# Designing a minibinder for a TM2 domain-containing protein

The surface covered by the binder consists of helices and a stretch of loop on a TM2 domain-containing protein from the Bacteroidota/Chlorobiota group. The binder was an 84-residue minibinder built from two helices joined by a loop. All structures and binding outcomes here came from computation, and none was measured.

Target sequence: MDQQRLDYYILSISKYIEPYALNELREHLSSRDDSVLSRLQGIELRDPMIMLVISILGGTLGIDRFMLGQVGLGVLKLLTGGGCGIWTIIDWFLVSQNTKEYNMAKIREALMYA

Starting binder sequence: SPLKSAKAAVEILIEIFEFERDYFKEDIKETKELIKMVENDEDPDEGFLKKKKKELKENKFFLKLVKDEIVNLEKIDKELEAAQ

Predicted complex (target, then binder):
Amino acid sequence: MDQQRLDYYILSISKYIEPYALNELREHLSSRDDSVLSRLQGIELRDPMIMLVISILGGTLGIDRFMLGQVGLGVLKLLTGGGCGIWTIIDWFLVSQNTKEYNMAKIREALMYA
Amino acid sequence: SPLKSAKAAVEILIEIFEFERDYFKEDIKETKELIKMVENDEDPDEGFLKKKKKELKENKFFLKLVKDEIVNLEKIDKELEAAQ
Repeated sequence: MDQQRLDYYILSISKYIEPYALNELREHLSSRDDSVLSRLQGIELRDPMIMLVISILGGTLGIDRFMLGQVGLGVLKLLTGGGCGIWTIIDWFLVSQNTKEYNMAKIREALMYA
Repeated sequence: SPLKSAKAAVEILIEIFEFERDYFKEDIKETKELIKMVENDEDPDEGFLKKKKKELKENKFFLKLVKDEIVNLEKIDKELEAAQ
């Protein structure tokens, strides 16, 4: 693996995943062919801060949960009326982590087929 | 009181959006620098550059959205203060 190309990739995705996962990912990738980076660049990751903006603006309808593929939770949130706002506040604190977990799942999926 | 609770909620939202504004400003700066570094390589990764330039455009859109929302919230905050 070209270390300069790996450094650029790791720097570019640091905002998309949890910090503890960056070291594991870097170590895993450093033993792989450069073609793995081309596959990883083909996946769409979601910006946790953009998801936070969408969550605040779309809050009580659970739009952020639908975008992350959590349709069942979005329906439940709608049926409970947002839990008098408590569910909405909890979602704001969780949206960054949920987005980073989604991103890591996408990366793992791409690595399975490498 | 309802007005006091509404004003407190608006002030919290302003703080959150100000944090988001500062995040997008810094992210835009860092993304521009990363694009420049990759363009200066002997064999630039064109797929990486295309993706980062798209991200830059999206982040600029959200920066404007966040800035506009802060202005709206500050106006509402002033109206709530005047109502007390």

Each trial mutated the reference, meaning the best binder so far, and was compared with it. The first reference was the starting design, which had no reliably modelled position on the target and therefore no contacts that could be assigned.

## The binder's helices and connecting loop

Trial 1 introduced Y23W, enlarging an aromatic side chain in the first helix. Predicted affinity was lower. The binder's placement remained uncertain, so contacts offered no explanation.

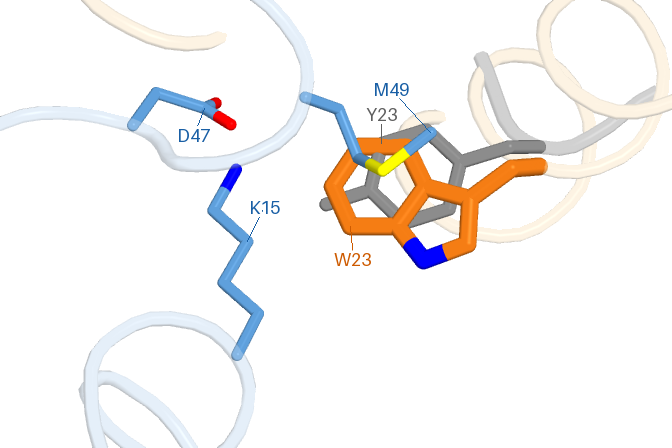
Y23W near target Lys15, Asp47 and Met49, with the old side chain gray, the new one orange and target residues blue. Each close-up shows one of several predicted models, with close polar atoms joined by dashes; the text goes by what most predictions agree on, which may be fewer bonds.

Trial 2 paired K51N with E55Y, removing two opposite charges from the second helix. The pair lowered predicted affinity, and again no dependable complex emerged.

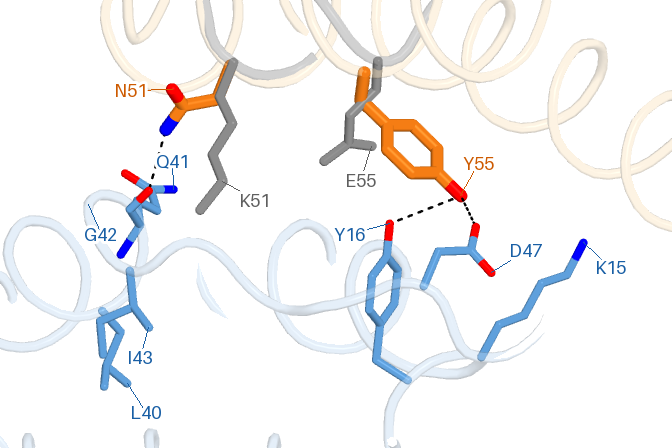
K51N and E55Y with target residues including Lys15, Tyr16, Gln41 and Ile43.

In trial 3, V66I added one carbon to a branched side chain in the second helix. This conservative mutation gave a lower computed affinity and left the binding position unresolved.

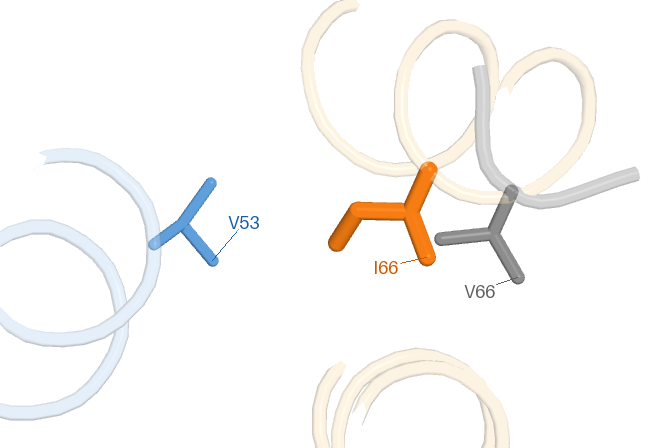
V66I beside target Val53.

Trial 4 shrank one side chain of the first helix and enlarged its neighbor, through I16A and F17W. Predicted affinity fell, with no trustworthy interface to show why.

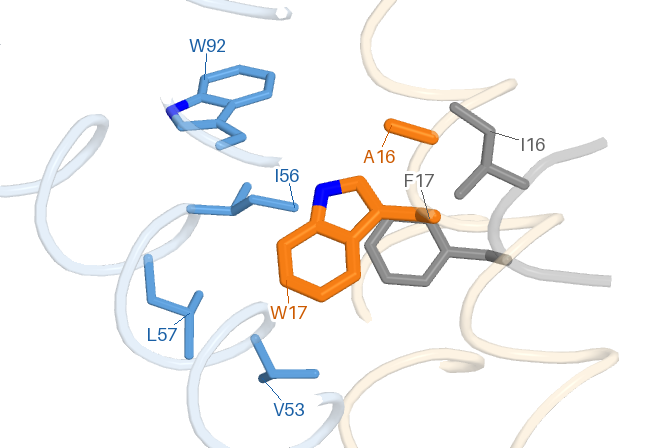
I16A and F17W with target Val53, Ile56, Leu57 and Trp92.

Trial 5 altered the binder's loop, lengthening one acidic residue with D41E and neutralizing another with D45N. The variant was lower in predicted affinity and still lacked a settled position.

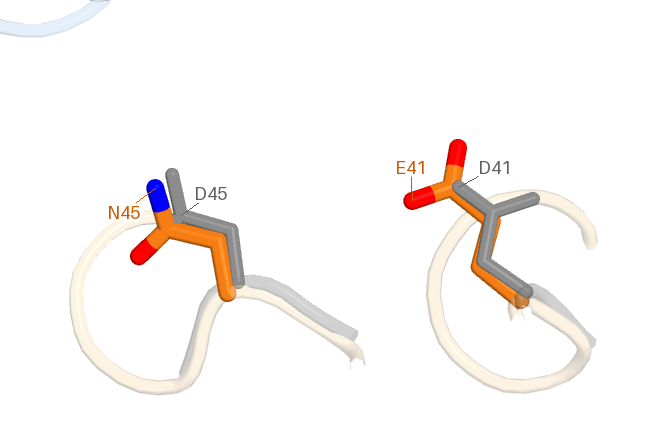
D41E and D45N, with the old binder laid onto the new pose and no target residue close enough to draw.

Trial 6 used K51L to exchange a positive charge for a hydrophobic group. Modelled affinity came out lower, and the arrangement of the two chains stayed in doubt.

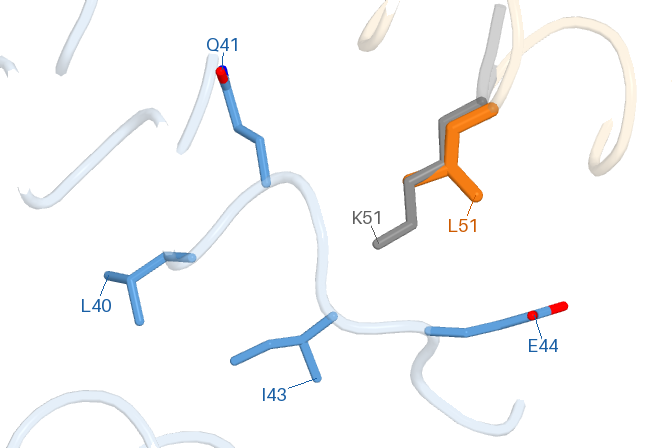
K51L with target Leu40, Gln41, Ile43 and Glu44.

Trial 7 replaced a phenylalanine in each helix, through F24A and F48H. Lower predicted affinity followed, once more without interpretable contacts. The starting design was still the reference.

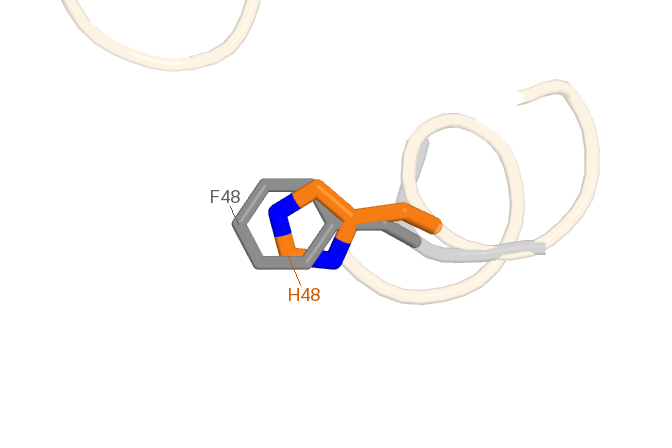
F48H, with the old binder laid onto the new pose and no target residue near enough to show.

Trial 8 shortened a polar side chain in the second helix with N59S. Predicted affinity was higher, and this variant became the reference. The binder now had a credible position on the target, yet its Ser59 only grazed target Lys15. So faint a contact did not explain the gain; perhaps the smaller side chain let the surrounding surfaces fit together.

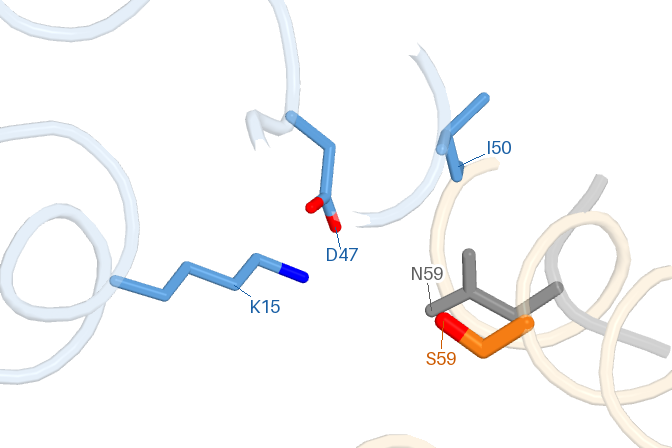
N59S with target Lys15, Asp47 and Ile50.

## Around the target's Arg5, Tyr8 and Gln41

Trial 9 combined V38A and D45N. Binder Val38 had rested against target Tyr8, and binder Asp45 had formed a salt bridge with target Arg5. Predicted affinity dropped. Ala38 made no lasting contact and Asn45 hydrogen-bonded to target Gln41, while binder Phe17 gained contact with target Leu57. Losing either the hydrophobic contact or the charge pair could have accounted for the decline.

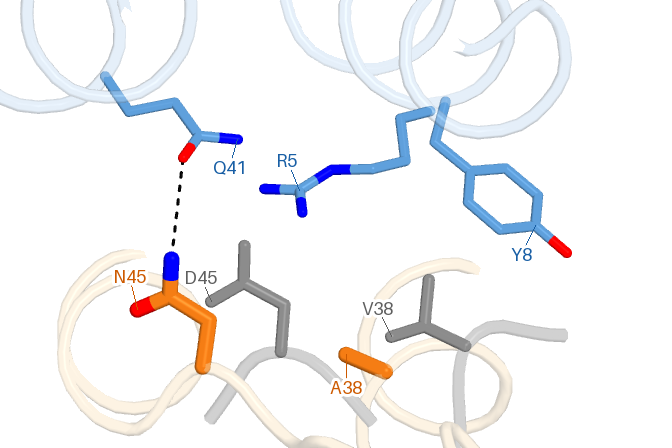
V38A and D45N with target Arg5, Tyr8 and Gln41.

Trial 10 introduced F48L and K52N. Binder Phe48 had lain against target Tyr8, Ser12 and Gln41, while binder Lys52 had touched Ser12 and hydrogen-bonded to its backbone. Predicted affinity rose, and both mutations entered the reference.

Leu48 now nestled against target Tyr8 and Tyr9, and Asn52 hydrogen-bonded to target Ser12. Binder Leu34 gained contact with target Leu11, and binder Asp45 drew against target Arg5 and hydrogen-bonded to Gln41. Binder Lys51 lost its hydrogen bond to the Gln41 backbone, and binder Glu55 its salt bridge with target Lys15. The smaller side chains may have allowed better seating, though their contributions could not be separated.

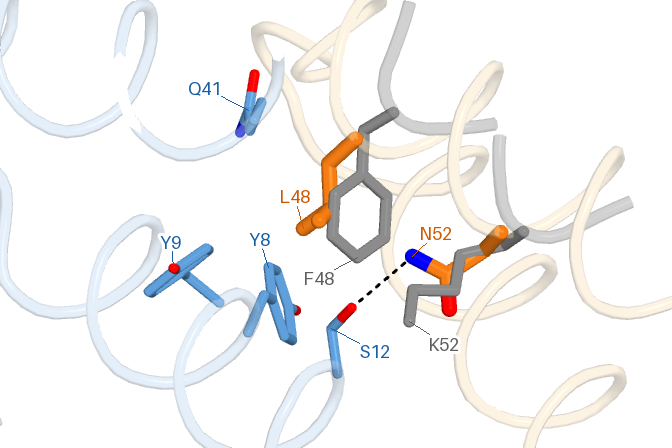
F48L and K52N with target Tyr8, Tyr9, Ser12 and Gln41.

Trial 11 tested D45T with K54R. Binder Asp45 had been pressed against target Arg5 in a salt bridge and hydrogen-bonded to Gln41; binder Lys54 had paired with target Glu44. The result was a lower predicted affinity. Arg54 preserved its salt bridge, but Thr45 only brushed its two partners, and binder Leu48 lost target Tyr9. The short, neutral threonine seemed the likelier cause.

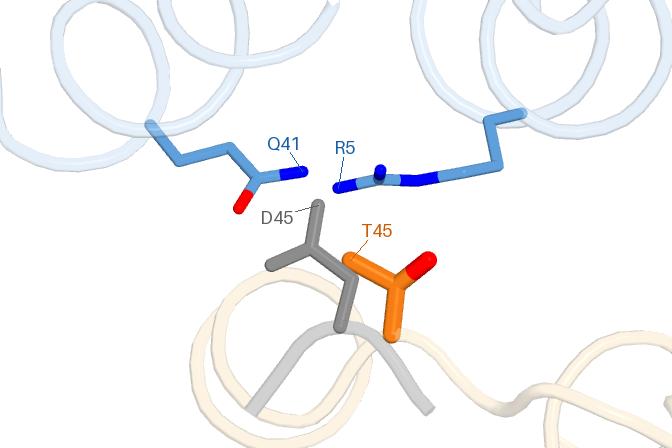
D45T with target Arg5 and Gln41.

## The Met49 helix and the flanking contacts

Trial 12 brought together E20L and E42S. Binder Glu20 had sat against target Met49, Leu52 and Val53, whereas binder Glu42 had no persistent partner. Computed affinity was higher, so the pair was carried forward. Leu20 contacted target Met49 and Val53, and Ser42 remained unengaged. Removing a charge from a hydrophobic patch plausibly spared the cost of stripping water from it, although E42S could also have contributed.

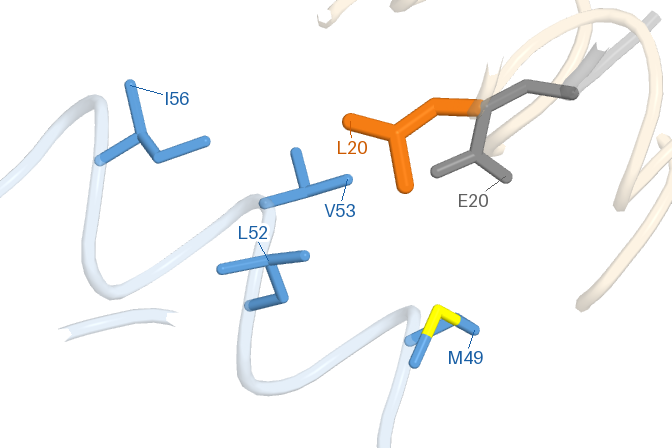
E20L with target Met49, Leu52, Val53 and Ile56.

Trial 13 made A9I and D45Q. Binder Ala9 had touched target Leu79, and binder Asp45 had engaged target Arg5 and Gln41. Predicted affinity was essentially unchanged, and the reference stood. Ile9 had no steady contact. Gln45 lay against Arg5, hydrogen-bonded to its backbone and kept the bond to Gln41, while binder Asp43 took over the salt bridge with Arg5. This compensation may explain why losing the charge at position 45 was tolerated here.

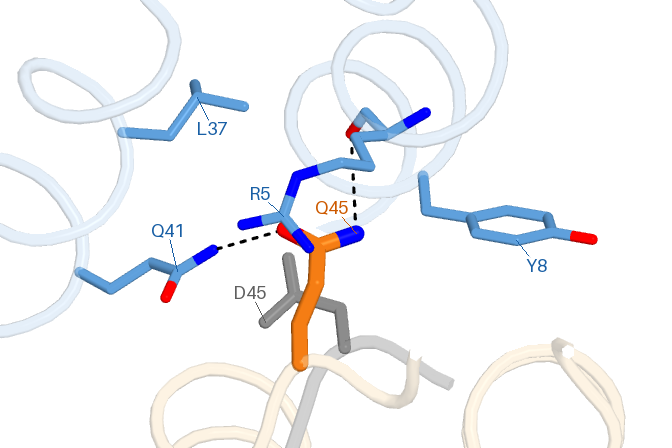
D45Q with target Arg5, Tyr8, Leu37 and Gln41.

Trial 14 combined A9Y with Y23F. Binder Ala9 had contacted target Leu79; binder Tyr23 had leaned on target Met49 and hydrogen-bonded to target Asp47. Affinity was predicted to be lower. Tyr9 of the binder scarcely reached target Trp92. Phe23 kept Met49 but had no hydroxyl to offer Asp47, and binder Leu20 lost Met49. The missing hydrogen bond was a plausible cause, as was the added bulk at position 9.

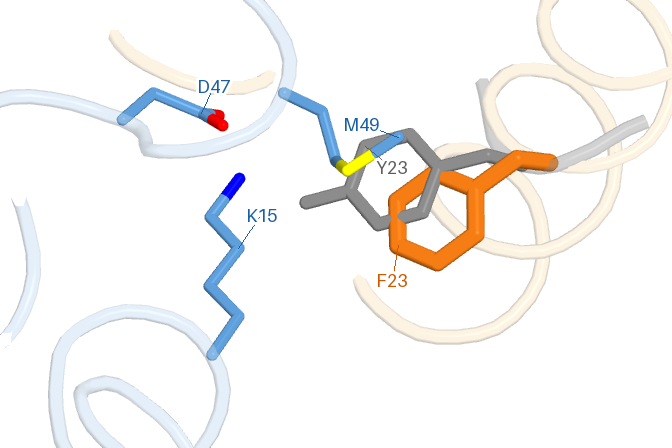
Y23F with target Lys15, Asp47 and Met49.

## Between the target's Tyr8 and Val53

Trial 15 introduced L48R and N52M. Binder Leu48 had fitted against target Tyr8 and Tyr9, with a backbone hydrogen bond to target Gln41, and binder Asn52 had hydrogen-bonded to target Ser12. Predicted affinity was far lower.

Arg48 merely skimmed target Ser12 and Gln41, and Met52 found no stable partner. Binder Asp45 lost its hold on Arg5 and Gln41, although binder Lys51 gained hydrogen bonds to the target backbone at Gln41 and Ile43. Exchanging a hydrophobic side chain for a charged one, and a polar one for a hydrophobic one, probably unseated this region.

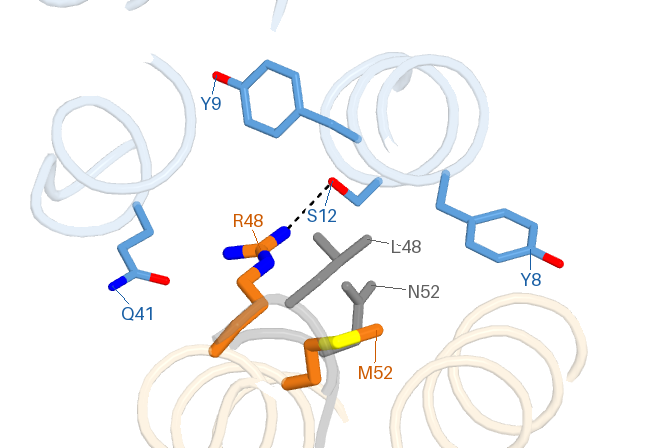
L48R and N52M with target Tyr8, Tyr9, Ser12 and Gln41.

Trial 16 paired Y23F with F62R. Binder Tyr23 had engaged target Asp47 and Met49, and binder Phe62 had covered target Ile50 and Val53. Modelled affinity was much lower, and the binder could no longer be placed reliably. Since Y23F had left the complex intact in trial 14, suspicion fell on putting arginine's charge against a hydrophobic patch, but F62R was not tested alone.

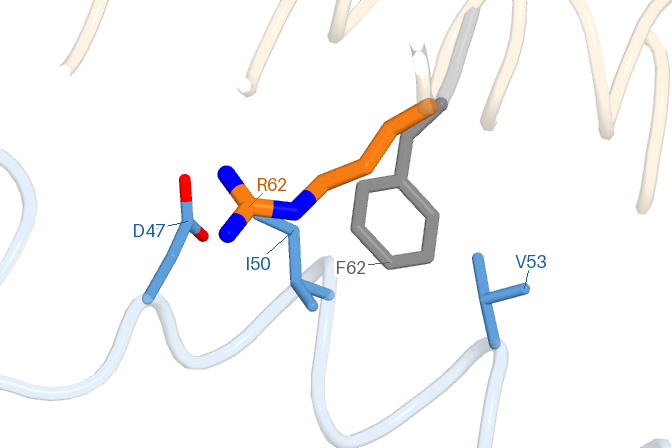
F62R with target Asp47, Ile50 and Val53, the variant laid onto the earlier design's pose.

Trial 17 tested A6N and E55S. Binder Ala6 had made only glancing contact with target Leu76, while binder Glu55 had lain against target Tyr16 and hydrogen-bonded to it. The variant had higher predicted affinity and became the reference. Asn6 had no consistent contact, Ser55 hydrogen-bonded to target Lys15, and binder Lys51 gained a hydrogen bond to the backbone of target Ile43. A compact polar residue may have suited position 55 better, though the gain belonged to the pair.

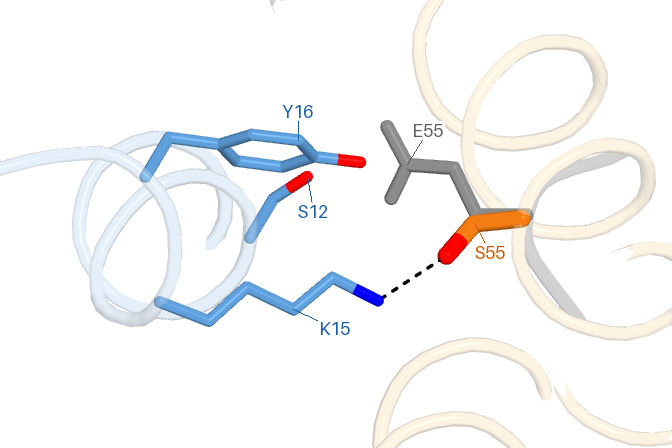
E55S with target Ser12, Lys15 and Tyr16.

Trial 18 exchanged side chains through F24L and L34F. Binder Phe24 had spanned target Met49, Ile50 and Val53, and binder Leu34 had met target Tyr8, Leu11 and Ser12. Predicted affinity fell sharply.

Phe34 kept the same partners, but Leu24 only just reached Ile50 and Val53. The binder's Leu20, Tyr23 and Asp27 lost their respective contacts with target Met49, Asp47 and Lys15, while binder Ala9 and Glu58 gained target Leu76 and Ile50. Leucine probably filled the space less well than the aromatic ring, although the larger Phe34 might also have shifted the helix.

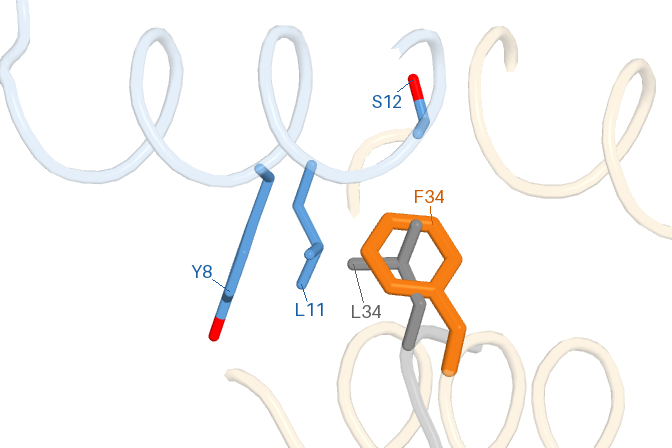
L34F with target Tyr8, Leu11 and Ser12.

## The whole interface

The best design was the reference from trial 17, carrying A6N, E20L, E42S, F48L, K52N, E55S and N59S. Its interface was confidently modelled, and its predicted affinity was far higher than that of the start.

Final binder sequence: SPLKSNKAAVEILIEIFEFLRDYFKEDIKETKELIKMVENDSDPDEGLLKKNKKSLKESKFFLKLVKDEIVNLEKIDKELEAAQ

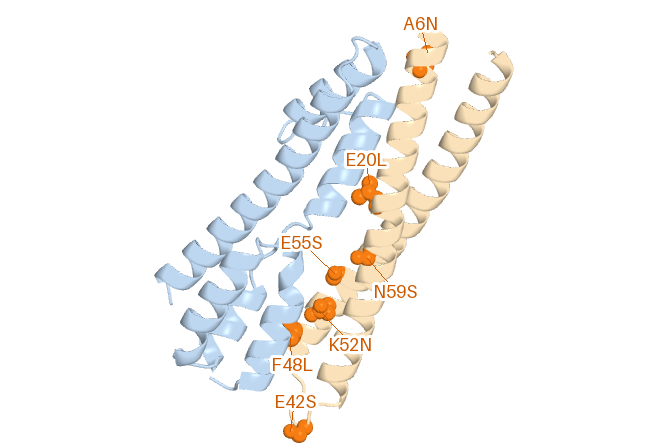
The final complex, with the target pale blue, the binder pale orange and side chains that differ from the start as orange spheres.

The predictions favored hydrophobic cover for two target patches. Over Met49, Ile50 and Val53, they favored binder Leu20 and the aromatic Phe24 and Phe62. Binder Phe17, Leu65, Val66 and Glu69 extended that cover from Val53 toward Leu57, and binder Leu13 and Ile16 met target Trp92, though the trials did not establish their individual worth. Around target Tyr8, the preferred binder residues were the nonaromatic Leu34, Met37, Val38 and Leu48.

At the borders, the predictions favored matched polar partners: binder Tyr23 for target Asp47, Asn52 for target Ser12, and Ser55 with Asp27 for target Lys15. A positive residue at binder position 54 paired with target Glu44, and an acidic residue in the binder's loop with target Arg5. The only gain traced to a single mutation came from the small serine at binder position 59.

Mostly on the evidence of paired mutations, the predictions argued against charges at binder positions 20, 48 and 62, smaller side chains at 24 and 38, removing the hydroxyl of Tyr23, and leaving target Arg5 without an acidic partner.